Biochemist: The target is a winged helix-turn-helix domain-containing protein from Pseudomonas: MSIPDFQSVMRPVLEAVRDGVAIPLGALRECIADVFQLTEDERKERLPSGHQTVINNRVGWSRTYLNKAGLLTIPNKGMVQITDRGRHALASGLARICCGLAQAVSRIC

The starting nanobody, numbered sequentially along its chain, is: QVQLQESGGGLVQAGGSLRLSCAASGSISIIEGMGWYRQAPGKQREFVAISLGEMTMYAGSVKGRFTISRDNAKNTVYLQMNSLEPEDTAVYYCNVDDEDGEYWGQGTQVTVSA

The two are predicted to dock like this:
Amino acid sequence: MSIPDFQSVMRPVLEAVRDGVAIPLGALRECIADVFQLTEDERKERLPSGHQTVINNRVGWSRTYLNKAGLLTIPNKGMVQITDRGRHALASGLARICCGLAQAVSRIC
Amino acid sequence: QVQLQESGGGLVQAGGSLRLSCAASGSISIIEGMGWYRQAPGKQREFVAISLGEMTMYAGSVKGRFTISRDNAKNTVYLQMNSLEPEDTAVYYCNVDDEDGEYWGQGTQVTVSA
């Protein structure tokens, strides 16, 4: 598997939290890496800056984007939880959660 | 503990320019996004601009007039506001997203006189 872009991780991120249980960002990151079956080398690949791994960066961006779009909430420091809107986005059956769905209620996209 | 310090607000005539700055300091994990919101008296806080990863986004009402930029080495976001209009009068709030959640500044007043 190649390392997915942040658009490709958005639906898997929502699916990982679809039951409504709040989970830590670190647990979400491991879950997404497992979903894409990343190798040890892919999990360790770092951004050019060296500050963060590519996969952790993309999951973090996806979490933040989905939060700004109203599909996730951050109920406590470092936590992620799905909203009712996030559940509706999953039910729409889109293979990829994109700016078009979020735009009606979000100022992002 | 993350602290946000906004600066650059003030009074300006219509058609003028201001540059807002917001520096994040303290115990900062990796910053994912930095942006600006505003709130006029009697109105709800509204989105202005955000820098999230490699993306920038603007509210329609400021697109073409405002430019967001950031200096990741200084954990600082800027908002260059040109062609200011009286409708831009508001308290401008810095918003920062890191791995732990989001943070808000105390706000800086921008007043645009006719």
């Amino acid at each position: 598997m190649s390392i997915p872009d942040f658009q490709s991780v958005m639906r898997p991120v929502l699916e990982a939290v679809r039951d409504g249980v709040a989970i830590p960002l670190g647990a979400l990151r491991e879950c997404i890496a497992d979903v894409f079956q990343l190798t040890e080398d892919e999990r360790k690949e770092r951004l050019p800056s060296g500050h963060q791994t590519v996969i952790n960066n993309r999951v973090g961006w996806s979490r933040t984007y989905l939060n700004k779009a109203g599909l996730l909430t951050i109920p406590n420091k470092g936590m992620v939880q799905i909203t009712d809107r996030g559940r509706h986005a999953l039910a729409s059956g889109l293979a990829r959660i994109c700016c078009g769905l979020a735009q009606a209620v979000s100022r992002i996209c | 503990q993350v602290q946000l310090q906004e600066s650059g607000g003030g009074l300006v005539q219509a058609g003028g320019s201001l540059r807002l700055s917001c520096a994040a300091s303290g115990s900062i994990s990796i910053i994912e996004g930095m942006g600006w919101y505003r709130q006029a008296p009697g109105k709800q806080r509204e989105f202005v601009a955000i820098s999230l990863g490699e993306m920038t986004m603007y509210a329609g009402s400021v697109k073409g007039r405002f430019t967001i930029s950031r200096d990741n080495a200084k954990n600082t976001v800027y908002l260059q506001m040109n062609s200011l209009e009286p409708e831009d009068t508001a308290v401008y709030y810095c918003n920062v997203d890191d791995e732990d959640g989001e943070y808000w500044g105390q706000g800086t007043q921008v007043t645009v006189s006719a």

Structural biologist: All the structures and binding effects here are computed predictions, not experimental measurements.

Biochemist: What happens when the nanobody takes L52E, D98R and D100E?

Structural biologist: The variant ranks worse. In the starting design, CDR2's Leu52 packs against target Thr64 and Tyr65, while CDR3's Asp98 and Asp100 make backbone hydrogen bonds to target Arg63 and Gly78. The variant has no reliable placement, so its contacts are unknown, and no single replacement can be blamed.

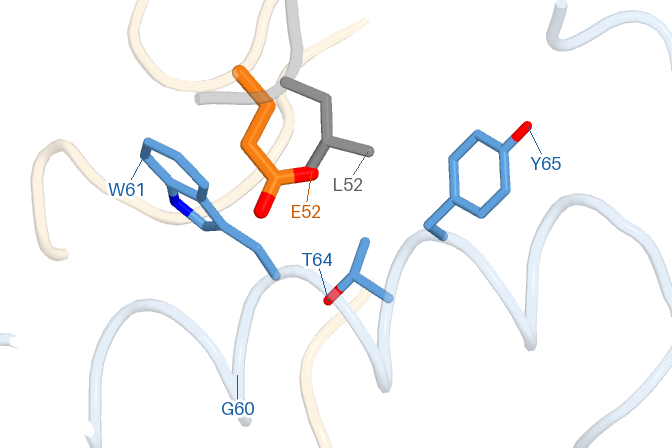
L52E overlaid on the earlier pose near target Thr64 and Tyr65, with the old side chain gray, the new one orange and target residues blue. These views use one predicted model apiece and draw its polar contacts as dashes; the discussion ignores those that don't recur across predictions.

Biochemist: And L52K alone?

Structural biologist: It is predicted to be damaging, and its pose is uncertain. Leucine's contact with target Thr64 and Tyr65 may suit a compact hydrocarbon better than a long, charged side chain.

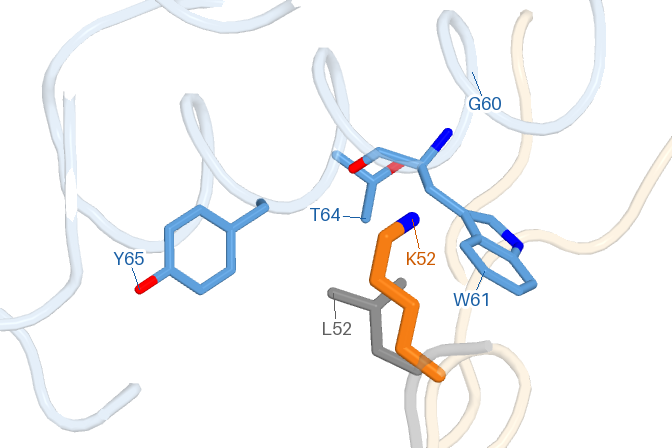
L52K overlaid on the earlier pose, beside target Trp61, Thr64 and Tyr65.

Biochemist: What about I50A, also in CDR2?

Structural biologist: It comes out behind in the prediction, without a dependable pose. Ile50 rests against target Lys68, whose hydrocarbon stem offers a packing surface. Alanine is probably too short to cover it.

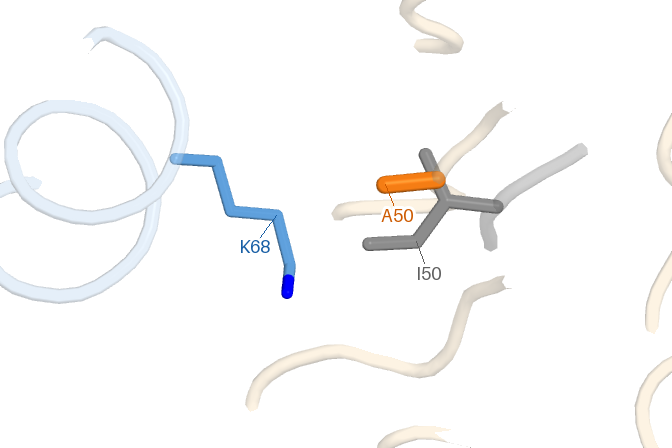
I50A beside target Lys68.

Biochemist: How do M55G, M57I and E99D fare?

Structural biologist: The modelled interface deteriorates. In CDR2, Met55 packs against target Phe6 and Met57 grazes target Ile108. CDR3's Glu99 touches target Leu25, forms a salt bridge with Arg29, and hydrogen-bonds to Gln52 and, through backbone, Arg63. Removing one side chain and shortening another could cost contacts, but the variant cannot be placed well enough to tell.

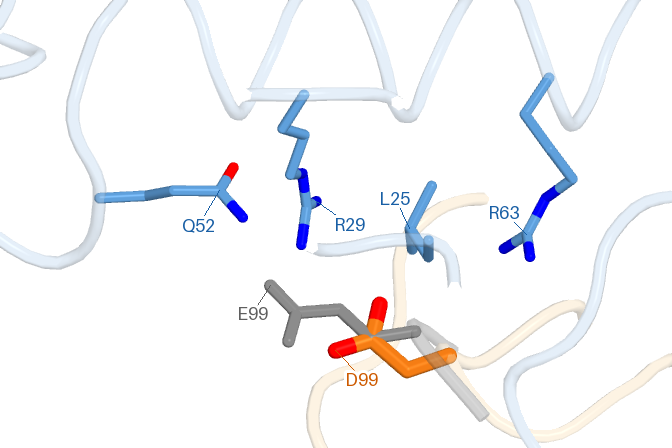
E99D among target Leu25, Arg29, Gln52 and Arg63.

Biochemist: Take G53R, D100G and G101N.

Structural biologist: Together they are predicted to diminish binding. The nanobody's Gly53 and Gly101 only brush target Trp61 and Ile74, respectively, while Asp100 lies against target Lys77. Moving glycines around may alter the loops' preferred shapes, though no clear pose emerges.

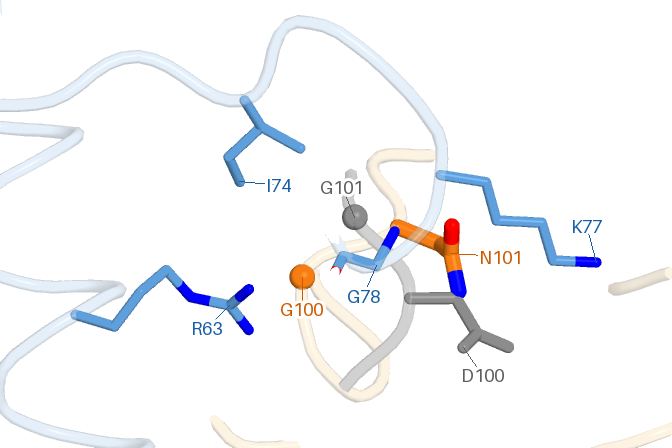
D100G and G101N overlaid on the earlier pose, near target Ile74, Lys77 and Gly78.

Biochemist: What do E32L, E54D and E99K do?

Structural biologist: That combination ranks worse, with its placement unresolved. CDR1's Glu32 pairs with target Arg63 and hydrogen-bonds to Thr64, which leucine's side chain cannot do. Lys99 would put a positive charge by target Arg29. Either could matter, and the shortening of Glu54, which hardly reaches target Trp61, cannot be separated out.

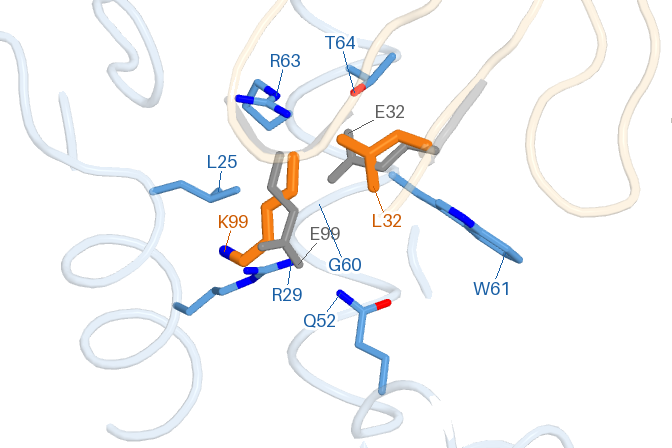
E32L and E99K overlaid on the earlier pose, with target Arg29, Arg63 and Thr64.

Biochemist: And E54F by itself?

Structural biologist: The prediction puts it behind. Glu54 of CDR2 only skims target Trp61, and nothing shows phenylalanine stacking there, since the pose is unreliable. The contacts don't explain this loss.

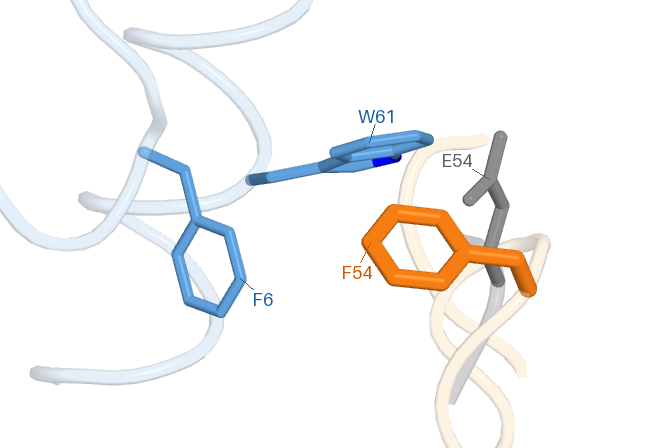
E54F near target Phe6 and Trp61.

Biochemist: How about Y103T, at the end of CDR3?

Structural biologist: It is predicted to be advantageous, and becomes the running best. Neither tyrosine nor threonine makes a lasting target contact, so any benefit is presumably indirect, perhaps through the loop's shape.

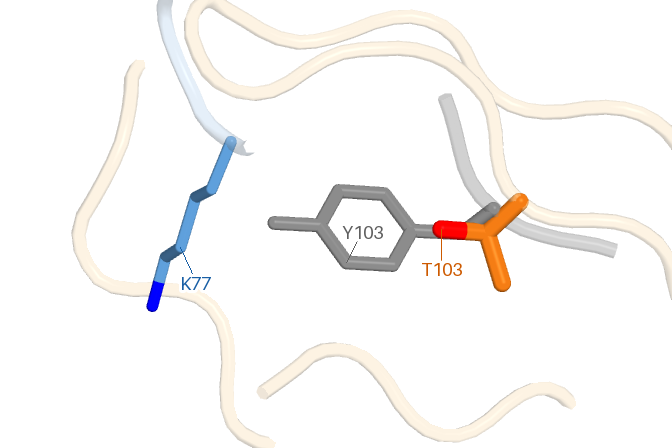
Y103T with target Lys77.

Biochemist: On that background, what of E32N, G53K and D97W?

Structural biologist: The modelled interface deteriorates sharply, leaving no trustworthy pose. In the running best, Glu32 hydrogen-bonds to target Thr64, Gly53 grazes target Trp61, and CDR3's Asp97 sits against target Thr64 while pairing with Lys68. Tryptophan removes that charge and adds considerable bulk, a plausible but unisolated cause.

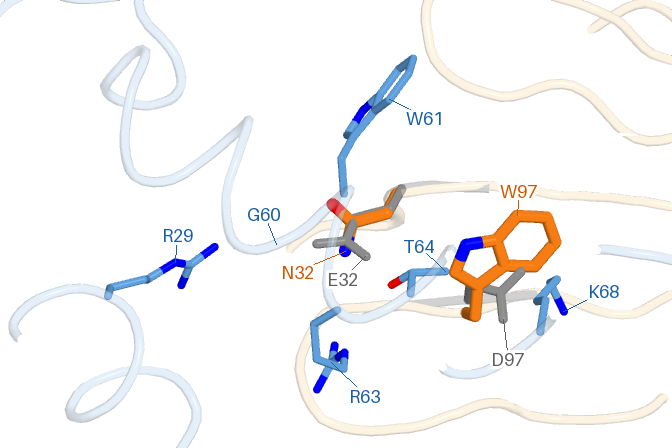
E32N and D97W overlaid on the earlier pose, around target Arg63, Thr64 and Lys68.

Biochemist: Suppose CDR2 takes L52F, E54D and M57F.

Structural biologist: The result ranks worse. Leu52 and Glu54 lightly touch target Trp61, and Met57 now packs against the target helix carrying Leu101 and Ala102. Two phenyl rings might crowd this surface, but the variant's placement is too uncertain to say.

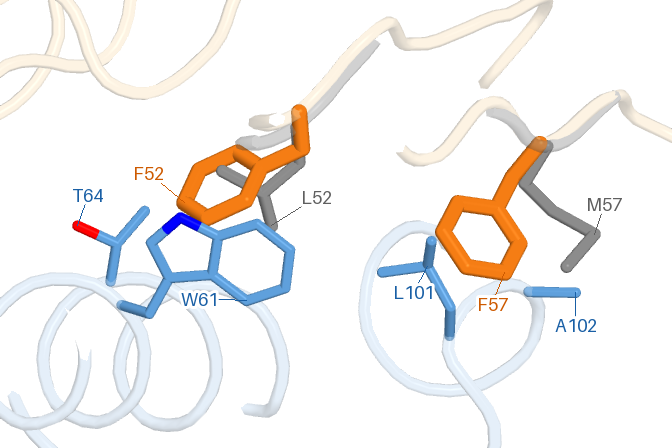
L52F and M57F overlaid on the earlier pose, by target Trp61, Leu101 and Ala102.

Biochemist: What about D97P, D100P and G101T?

Structural biologist: They are predicted to diminish binding greatly, and no convincing pose remains. Asp97 and Asp100 form salt bridges with target Lys68 and Lys77, and Gly101 brushes target Ile74. The prolines remove both charges and restrict the backbone, so CDR3 may lose its shape along with its pairings.

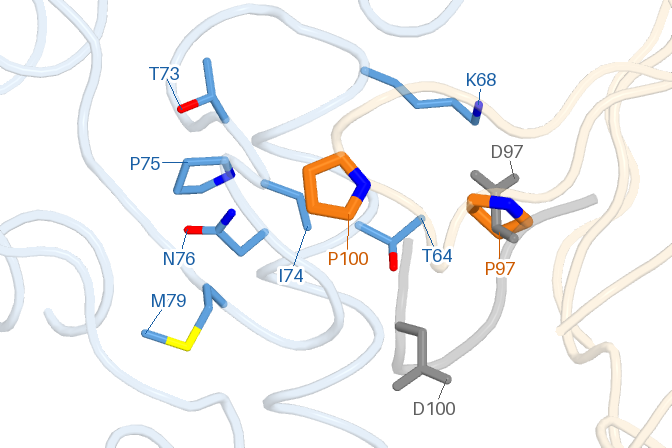
D100P and D97P overlaid on the earlier pose, near target Thr64, Lys68 and Ile74.

Biochemist: And E99N alone?

Structural biologist: It comes out far behind in the prediction, with no settled pose. Asparagine is shorter than glutamate and neutral. It cannot keep the salt bridge to target Arg29 and may fall short of target Gln52, losses this background apparently cannot absorb.

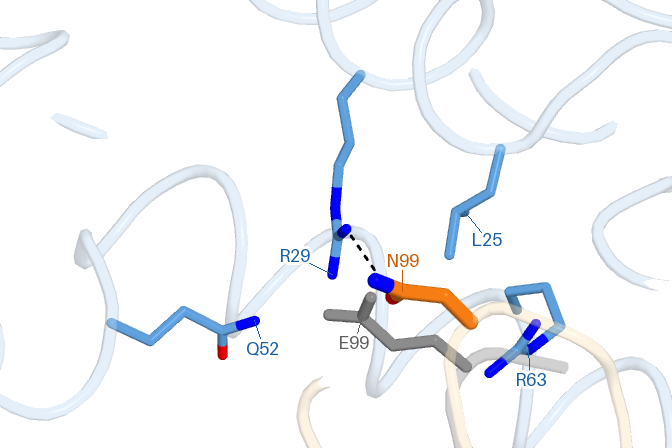
E99N among target Leu25, Arg29, Gln52 and Arg63.

Biochemist: How do I30Q, D97I and E99L do?

Structural biologist: They rank far worse. CDR1's Ile30 packs against target His51 and Gln52, while Asp97 and Glu99 pair with target Lys68 and Arg29. The new contacts cannot be established, but hydrocarbons are probably poor partners for those two positive charges.

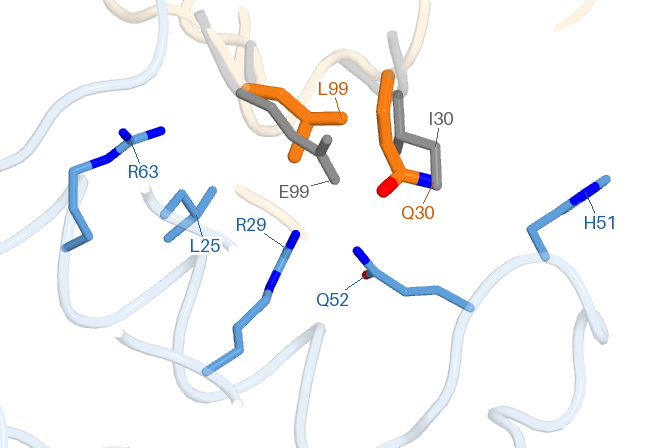
E99L and I30Q overlaid on the earlier pose, with target Arg29, His51 and Gln52.

Biochemist: What happens with I28L, M57H and E99N?

Structural biologist: The modelled interface improves, making this the running best. Asn99 trades the salt bridge with target Arg29 for a hydrogen bond and loses Gln52, but keeps its contacts with Leu25 and Arg63. His57 packs against target Leu101 and Ala102 as methionine does, and the nanobody's Ile50 gains contact with Leu101. Position 28 in CDR1 has no steady target contact either way. Since E99N alone ranks far worse, one or both companions must make the difference.

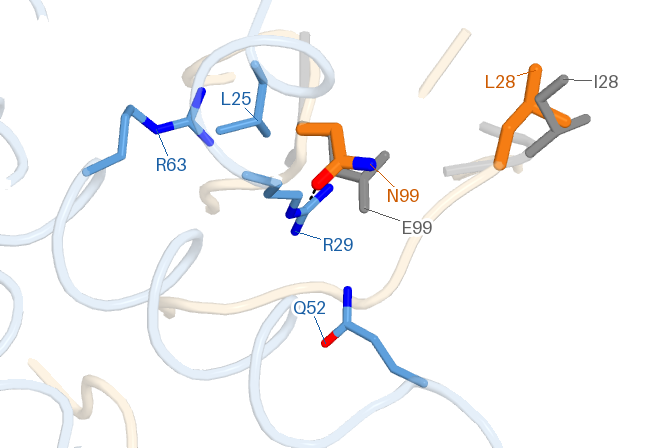
E99N and I28L, with target Leu25, Arg29, Gln52 and Arg63.

Biochemist: From there, what about N95V, D97E and D98Y in CDR3?

Structural biologist: They are predicted to be severely damaging. Asn95 and Asp97 both engage target Lys68, and Asp98 makes a backbone hydrogen bond to target Arg63. Valine cannot supply asparagine's side-chain hydrogen bond, and glutamate pushes the charge farther out. That may upset the fit around the lysine, though no credible pose shows it.

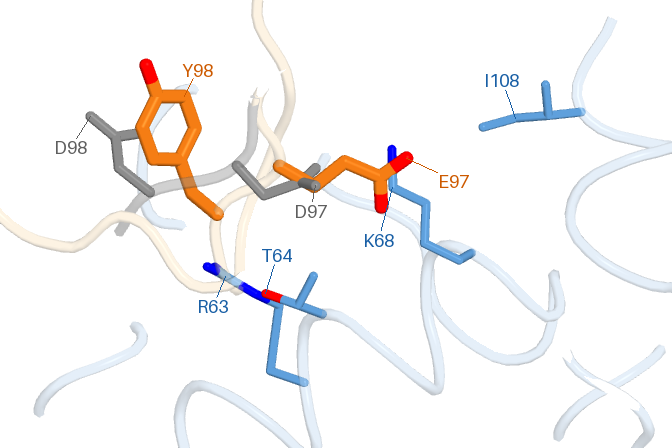
D97E and D98Y overlaid on the earlier pose, near target Arg63, Thr64 and Lys68.

Biochemist: And I30T alone?

Structural biologist: It ranks far worse, with an uncertain placement. Threonine is branched like isoleucine but smaller and more polar. It probably weakens the packing against target His51 and Gln52, on which this design seems to depend.

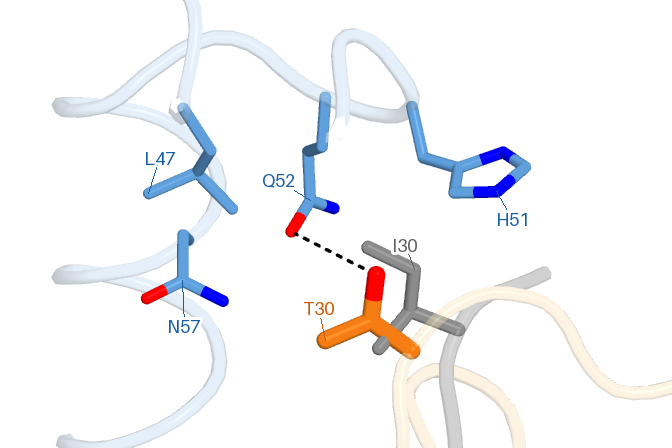
I30T near target Leu47, His51 and Gln52.

Biochemist: What about I30T with E32N and D100I?

Structural biologist: This combination is predicted to boost binding and becomes the running best. Thr30 only grazes target Gln52. Asn32 gives up the salt bridges that glutamate makes here with target Arg29 and Arg63, and hydrogen-bonds to Trp61 and Thr64. Ile100 leaves target Lys77 and Gly78 to pack against Leu25, a natural hydrophobic partner.

Elsewhere, Asp97 switches its salt bridge from target Lys68 to Arg63, Leu52 packs against target Trp61, and His57 reaches target Val105. Asp98 loses its bond to target Arg63, and Asn99 its contact with target Leu25. This rearrangement may offset the cost of I30T, but the credit cannot be divided between E32N and D100I.

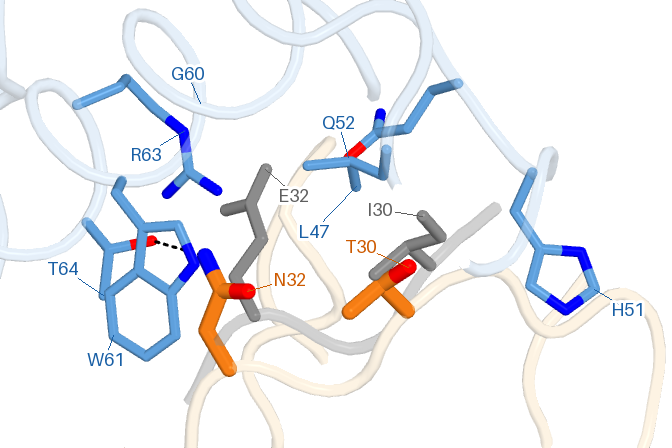
E32N and I30T, with target Gln52, Trp61, Arg63 and Thr64.

Biochemist: Which design is best overall?

Structural biologist: That one, carrying I28L, I30T, E32N, M57H, E99N, D100I and Y103T. It ranks far better than the start and has a confidently predicted interface: QVQLQESGGGLVQAGGSLRLSCAASGSLSTINGMGWYRQAPGKQREFVAISLGEMTHYAGSVKGRFTISRDNAKNTVYLQMNSLEPEDTAVYYCNVDDNIGETWGQGTQVTVSA

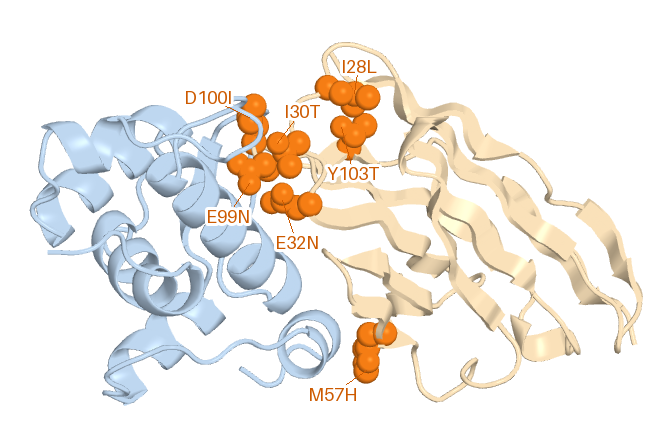
The whole final complex, with the target pale blue, the nanobody pale orange and side chains that differ from the start as orange spheres.

Biochemist: So what does this target want from a binder?

Structural biologist: The predictions favor polar partners along the target helix bearing Trp61 to Lys68. Nanobody Asn32 hydrogen-bonds to Trp61 and Thr64, acidic Asp97 engages Arg63 and Thr64, and Asn95 and acidic Glu102 hold Lys68. Nearby, nanobody position 99 needs a hydrogen-bonding partner for target Arg29, with a charge dispensable only in the right company.

They also favor packing beside this network. Nanobody Phe47, Ile50, Leu52, Met55 and His57 cover the target's Leu101, Ala102 and Val105 patch, with Leu52 also meeting Trp61 and Tyr65. Hydrophobic Ile100 covers target Leu25.

They disfavor alanine at nanobody position 50, lysine at 52 and phenylalanine at 54. Every variant replacing Asp97 also falls far behind, though always with other changes. Finally, they argue against making I30T or E99N alone: each is predicted to be very damaging by itself, yet both belong to the best design.